User: How does a small helical binder cover a site where aromatic rings lie among positively charged lysines and arginines? The target is the addiction module toxin RelE from the Patescibacteria group.

Target sequence: MYHKHYTKRFQKSFKKVIRSGKIKREEVEFVINILASGDKLAPNYQDHPLHGRFDGFRECHVKGDLLLMYYIKNQELVLVLFDIGTHSELF

Starting minibinder: NNGSLAEILIEQVEDQLADLKKRHSPKAKELFRMLSAMLDILKNTPLSHAEVMAHLNEFVDLEAQAKRAKKAEDNQ

In silico complex, binder last:
């Protein structure tokens, strides 16, 4: 079980995504809660590590073209929700 | 295009400093000093990716403390 930390960066992006109408708050929180439980996401979410300048981060596909970028502070058992958006918005 | 992780972290630290500047509690002032020191390091020191990640982890802790401090201030 991981304590969830929503960065201010994530919160700003999350508000924009919800206001766009592309996804419901509950659909994003569903994915986040599975990650926080330590369970594996179903394969359709395509959860995978990032490399290069984001080495140590992971991303998953929440719905359609929306990506959730996160990482885990293993020693502190904290799930850091870092950003959410389309590929072009994040990278 | 997106900047380096260090550039992203700089932006997040600057944003948190702007919020903390408006607050006057001893904890907010302590967090302001700590984040100002971090910002100076990030802007003026060549850092490896591992070092930037270590600073990001520290920033996440300070961001959480800033949230708790603001909640405590708002309850007065």
């Amino acid at each position: 079980m991981y304590h969830k930390h929503y960065t201010k960066r994530f919160q700003k992006s999350f508000k924009k995504v919800i206001r766009s109408g592309k996804i419901k708050r509950e659909e994003v929180e569903f994915v986040i809660n599975i990650l926080a439980s330590g369970d594996k996401l179903a394969p359709n979410y395509q959860d995978h590590p990032l490399h290069g300048r984001f080495d140590g981060f992971r991303e998953c596909h929440v719905k359609g073209d929306l990506l959730l970028m996160y990482y885990i502070k293993n020693q502190e058992l904290v799930l850091v929700l870092f950003d959410i958006g389309t590929h072009s918005e994040l990278f | 295009n997106n900047g380096s992780l260090a550039e992203i972290l700089i932006e997040q630290v600057e944003d948190q400093l702007a919020d903390l500047k408006k607050r006057h509690s001893p904890k907010a002032k302590e967090l302001f000093r700590m984040l100002s020191a971090m910002l100076d390091i990030l802007k003026n020191t060549p850092l490896s990716h591992a070092e930037v990640m270590a600073h990001l982890n520290e920033f996440v802790d300070l961001e959480a403390q800033a949230k708790r401090a603001k909640k405590a201030e708002d309850n007065q």

Model: It needs both nonpolar and polar partners for that surface. The binder's first and third helices set L5, I8, M53 and L56 against the target's aromatic patch of F54, F57, Y71 and F82, with acidic residues around the edge. All structures and binding changes here are computed predictions, not measurements. Each mutant is built on the baseline, the best design so far.

User: What would you expect from R23Y in the binder?

Model: Expect roughly unchanged binding, so the baseline stays. Position 23 lies in a loop, where neither the charged arginine nor the aromatic tyrosine keeps in touch with the target.

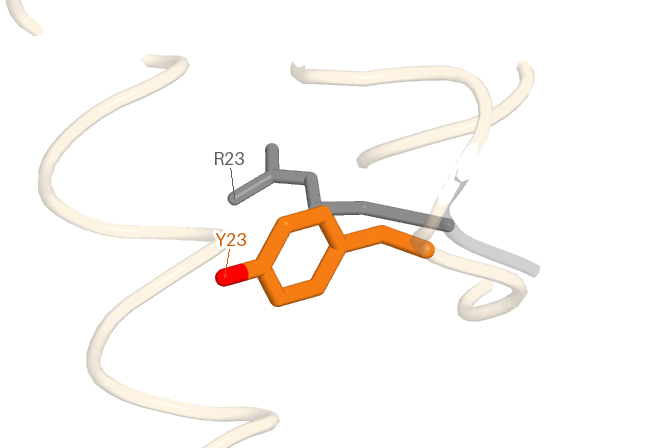
R23Y, with the old side chain gray and the new one orange; target residues, blue in close-ups, are too distant to appear. Throughout, dashed lines are the polar contacts of just the one model drawn; the text goes by what most predictions agree on, which may be fewer bonds.

User: How does Q16E alter the interaction?

Model: It leaves the predicted strength about the same and is not kept. On the first helix, Q16 has no lasting partner, whereas E16 forms a salt bridge with target K8. However, binder D15 loses its own salt bridge and packing with K8, so one acid may simply replace another.

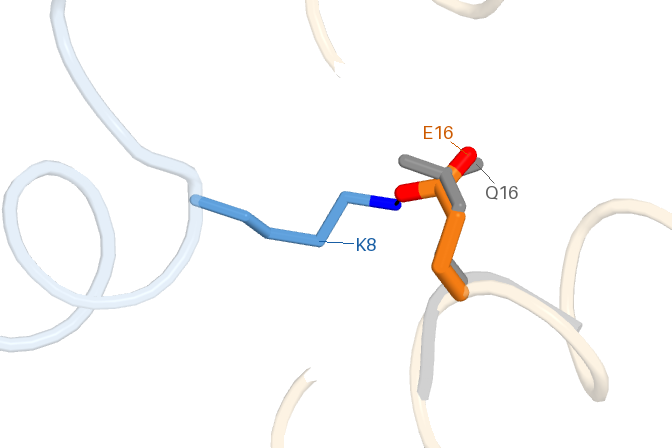
Q16E with target K8.

User: Would N2Q together with M53I compromise the binder's hold?

Model: Yes, the hold is predicted to weaken, and both are dropped. Loop residue N2 hydrogen-bonds to the backbone of target L90, while the longer Q2 only grazes target R53. On the third helix, M53 rests against target F57 and Y71, but the branched I53 merely brushes D55 and F57. Binder L56 also loses target F82. Poorer coverage of the rings is a plausible cause, though the two substitutions' effects cannot be separated.

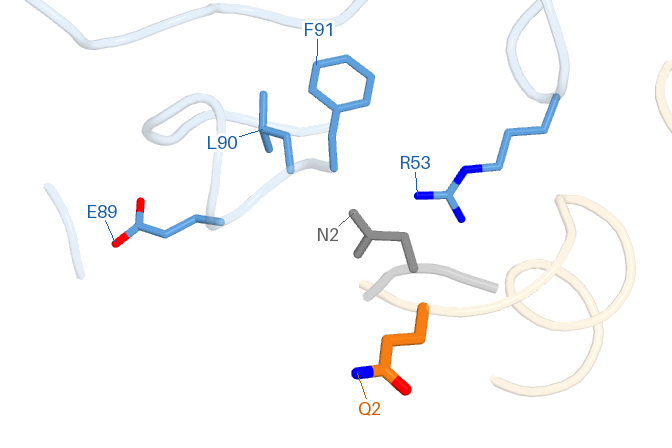
N2Q with target R53, E89, L90 and F91.

User: Compare the L56I mutant with the baseline: which should bind more tightly?

Model: The baseline, by prediction, so leucine stays. From the third helix, L56 reaches target F57, Y71 and F82. Isoleucine misses F82, and binder D15 stops packing against target K8. The side chains are equal in size, which suggests that branching nearer the backbone fits this patch less well.

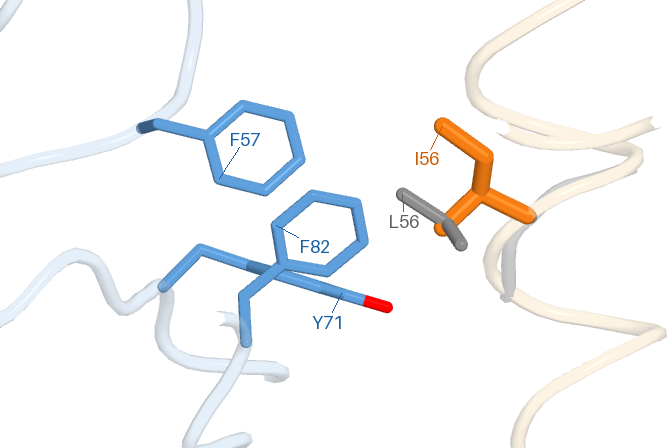
L56I with target F57, Y71 and F82.

User: Does A64M weaken or strengthen the grip?

Model: Neither; the modelled grip is essentially unchanged, and alanine stays. Methionine on the third helix settles against target H5, which A64 only skims. Meanwhile, binder D15 loses its salt bridge to target K8 and binder L56 loses target F82, perhaps cancelling the gain.

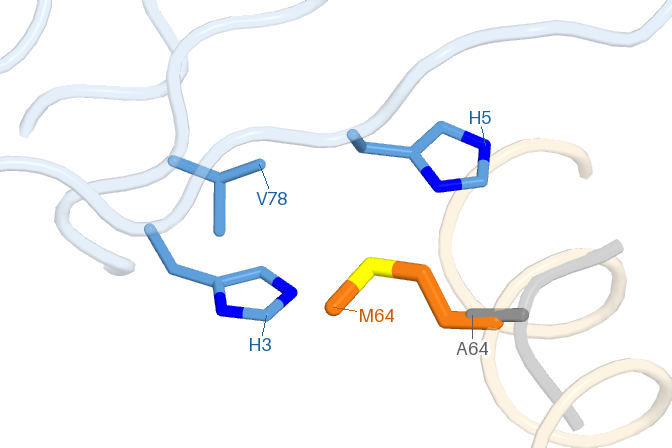
A64M with target H3, H5 and V78.

User: What would you expect if T45K is applied?

Model: Expect stronger binding, probably, and this mutant becomes the baseline. The substitution puts a long, positive side chain in a binder loop, but neither threonine nor lysine steadily touches the target. The contacts do not explain the gain.

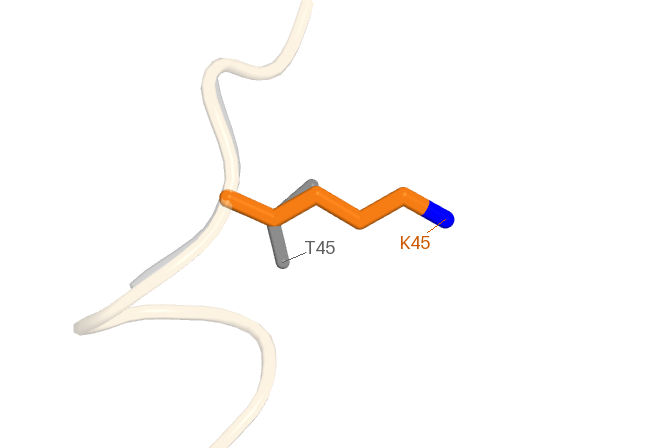
T45K, with no target residue near enough to draw.

User: How do G3K and Q16E together alter the interaction?

Model: The predicted interaction is enhanced, and both join the baseline. Loop residue K3 keeps the backbone hydrogen bond that glycine makes to target R53, while E16 again takes target K8 from binder D15. Since Q16E alone makes little difference on the starting design, K3 or the combination may be responsible. Replacing glycine could restrain the loop, but that is an inference.

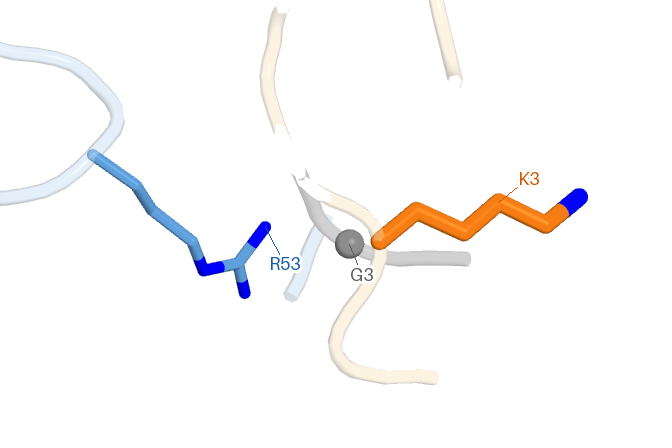
G3K with target R53.

User: Would E58D be likely to loosen the hold?

Model: Unlikely; the computed hold stays about the same, and E58 remains. This third-helix position has no stable target contact with either acid, so shortening the side chain appears to cost nothing at the interface.

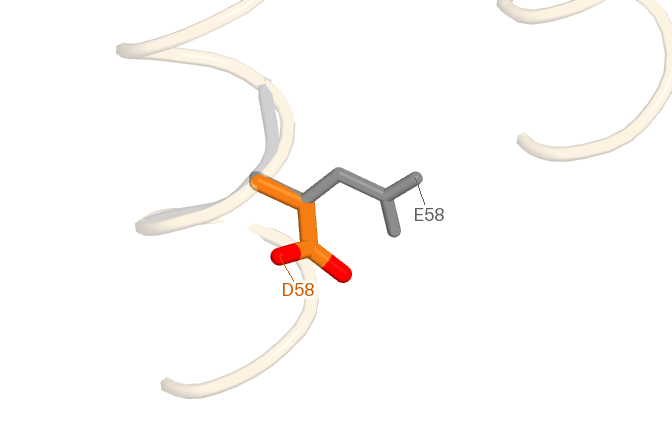
E58D, with no target residue close enough to show.

User: Which should bind more tightly, the baseline or a mutant with K3R and A64G?

Model: Neither; they look equivalent in the predictions, so the baseline stands. R3 preserves the backbone hydrogen bond to target R53, which needs no particular side chain, but brings its positive charge near target R9. G64, like alanine, hardly meets target H5. Any cost from repulsion or a more flexible helix does not show in the pair.

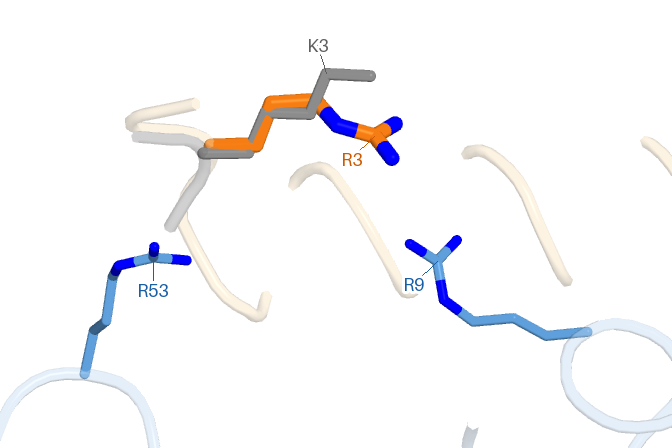
K3R with target R9 and R53.

User: Do E11A and E63G together weaken or strengthen the grip?

Model: They weaken the predicted grip greatly and are discarded. On the third helix, E63 hydrogen-bonds to target H5 and the backbone of K8, and lies against H5, T7 and K8. Glycine loses all of this. On the first helix, A11 gives up only a glancing contact with target R9. That points toward E63G, although this pair cannot establish it.

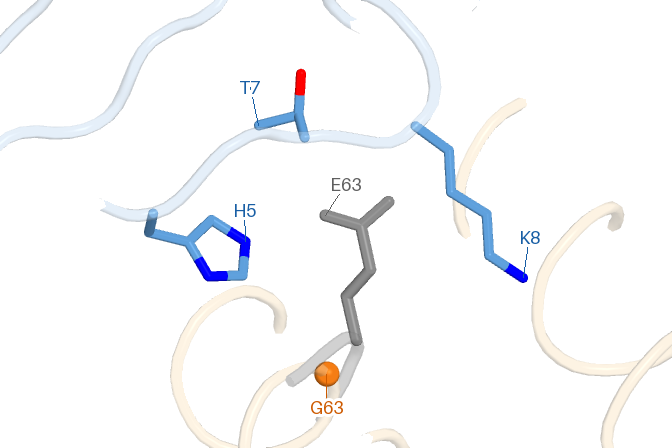
E63G with target H5, T7 and K8.

User: What should I expect from E63N alone?

Model: Expect much weaker binding, so E63 stays. Asparagine still hydrogen-bonds to target H5 and packs there, but loses T7 and K8, including the backbone hydrogen bond. Binder Q12 also comes away from target R9. Polarity alone seems insufficient: glutamate's reach and charge probably let it engage H5 and the target backbone at once.

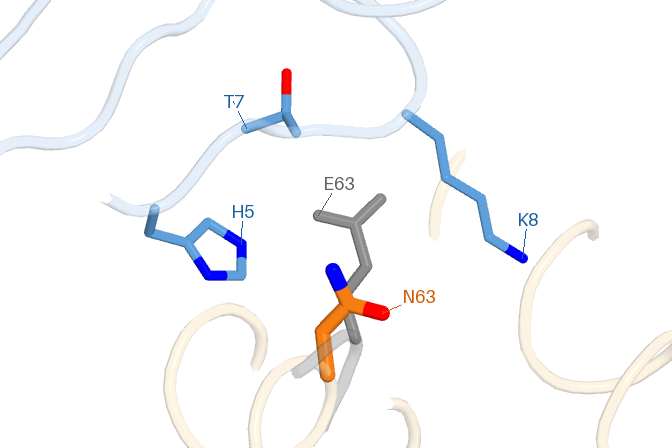
E63N with target H5, T7 and K8.

User: What does N57D do to the interaction?

Model: It leaves the modelled strength about unaltered and is not adopted. On the third helix, aspartate preserves asparagine's hydrogen bond to target Y71, along with its backbone hydrogen bond and packing with target K73. The added charge finds no salt bridge, and elsewhere binder K70 comes near the similarly positive target K8.

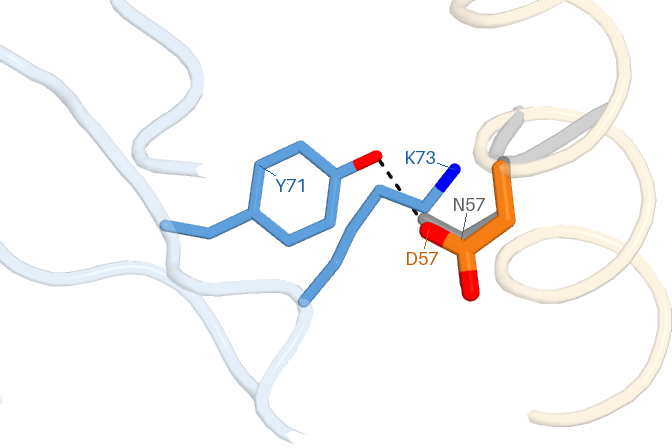
N57D with target Y71 and K73.

User: Would K67F compromise the hold?

Model: Unlikely; the hold is expected to stay much the same, and K67 is retained. This third-helix lysine only just reaches target Q11, and phenylalanine finds no consistent partner. An aromatic ring presumably adds little without a surface to lie against.

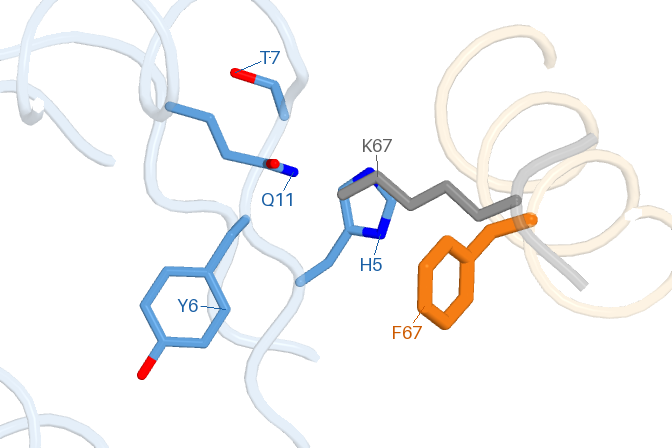
K67F with target H5, Y6, T7 and Q11.

User: Between the Q12M mutant and the baseline, which should bind more tightly?

Model: The Q12M mutant is predicted to, and it becomes the baseline. On the first helix, Q12 leans only on target R9. Methionine keeps that contact and adds T7 and F82. Its flexible, nonpolar side chain probably suits the edge of the aromatic patch better than an amide, which is costly to remove from water.

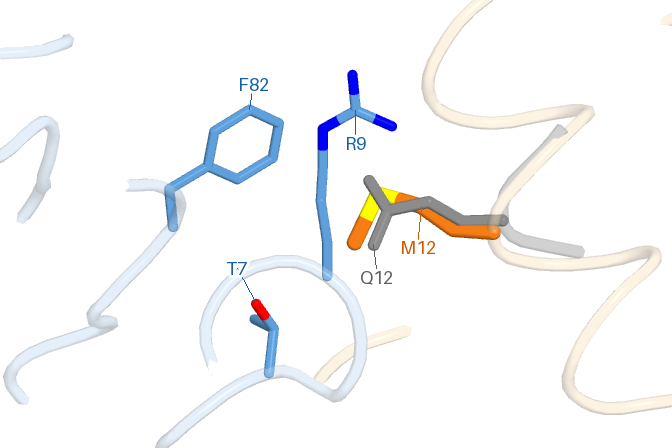
Q12M with target T7, R9 and F82.

User: Does I8M combined with E63L strengthen or weaken the grip?

Model: It weakens the computed grip severely, and neither is kept. In the baseline, first-helix I8 sits against target R9, F54 and F82, while E63 engages target H5, T7 and the K8 backbone. The mutant cannot be placed reliably on the target, so its contacts are unknown. Leucine cannot make glutamate's side-chain hydrogen bonds, which fits the other losses at 63, but I8M may contribute too.

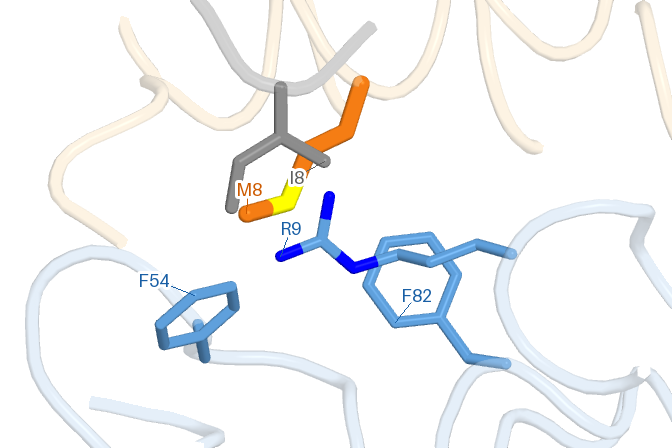
I8M with target R9, F54 and F82.

User: What would you expect with I8V?

Model: Expect about the same binding, so I8 stays. Valine, one carbon smaller, loses target F54 but still meets R9 and F82. Binder L5 also covers F54, which may be why the trimming is tolerated.

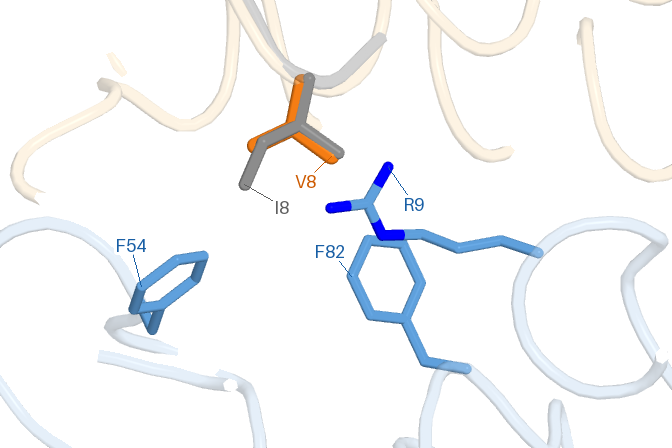
I8V with target R9, F54 and F82.

User: How does E11Q change the interaction?

Model: Its predicted strength is essentially unaltered, and the baseline keeps E11. In this baseline the glutamate forms a salt bridge with target R9, which neutral glutamine gives up, while binder E63 gains packing against target K8. The bridge may be worth little, or the new packing may offset its loss.

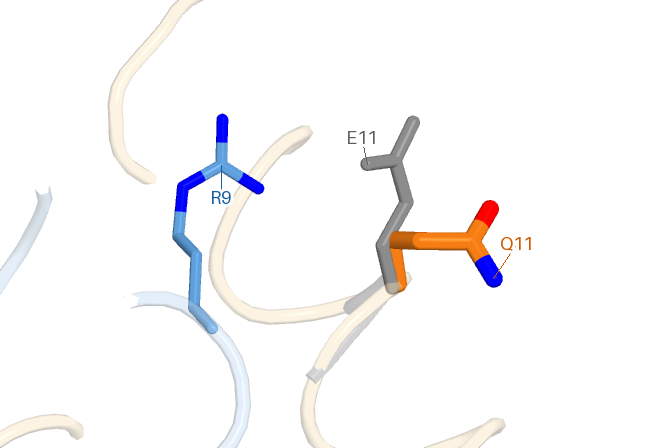
E11Q with target R9.

User: Which design comes out best overall?

Model: The one carrying G3K, Q12M, Q16E and T45K. It is predicted to bind far better than the starting design, and its interface is modelled with confidence.

Final sequence: NNKSLAEILIEMVEDELADLKKRHSPKAKELFRMLSAMLDILKNKPLSHAEVMAHLNEFVDLEAQAKRAKKAEDNQ

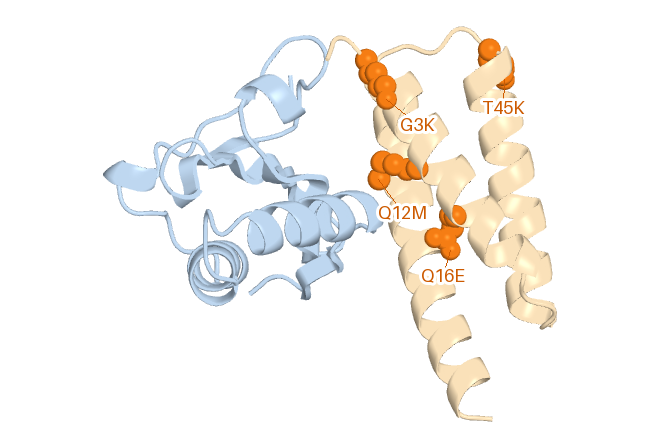
The whole final complex, with the target pale blue, the binder pale orange and side chains that differ from the start as orange spheres.

User: What does this target want from a binder?

Model: The predictions favor a well-fitted nonpolar center, with binder L5, I8, M12, M53 and L56 covering target F54, F57, Y71 and F82. Methionine is preferred to glutamine at 12 and leucine to isoleucine at 56, while 8 tolerates valine. Beside that center, they strongly favor glutamate at 63, reaching target H5 and the K8 backbone.

Around the rim, binder acids pair with target K8, R9, K12 and K73, although an individual salt bridge need not improve predicted binding. Binder position 57 hydrogen-bonds to target Y71 as either asparagine or aspartate. The favored design also has lysines at 3 and 45, for reasons the contacts leave open.

The predictions argue against shortening E63 or removing its polar end, and against pulling the third helix's side chains off the aromatic patch. They give no reward for extra bulk at peripheral positions such as 64 and 67.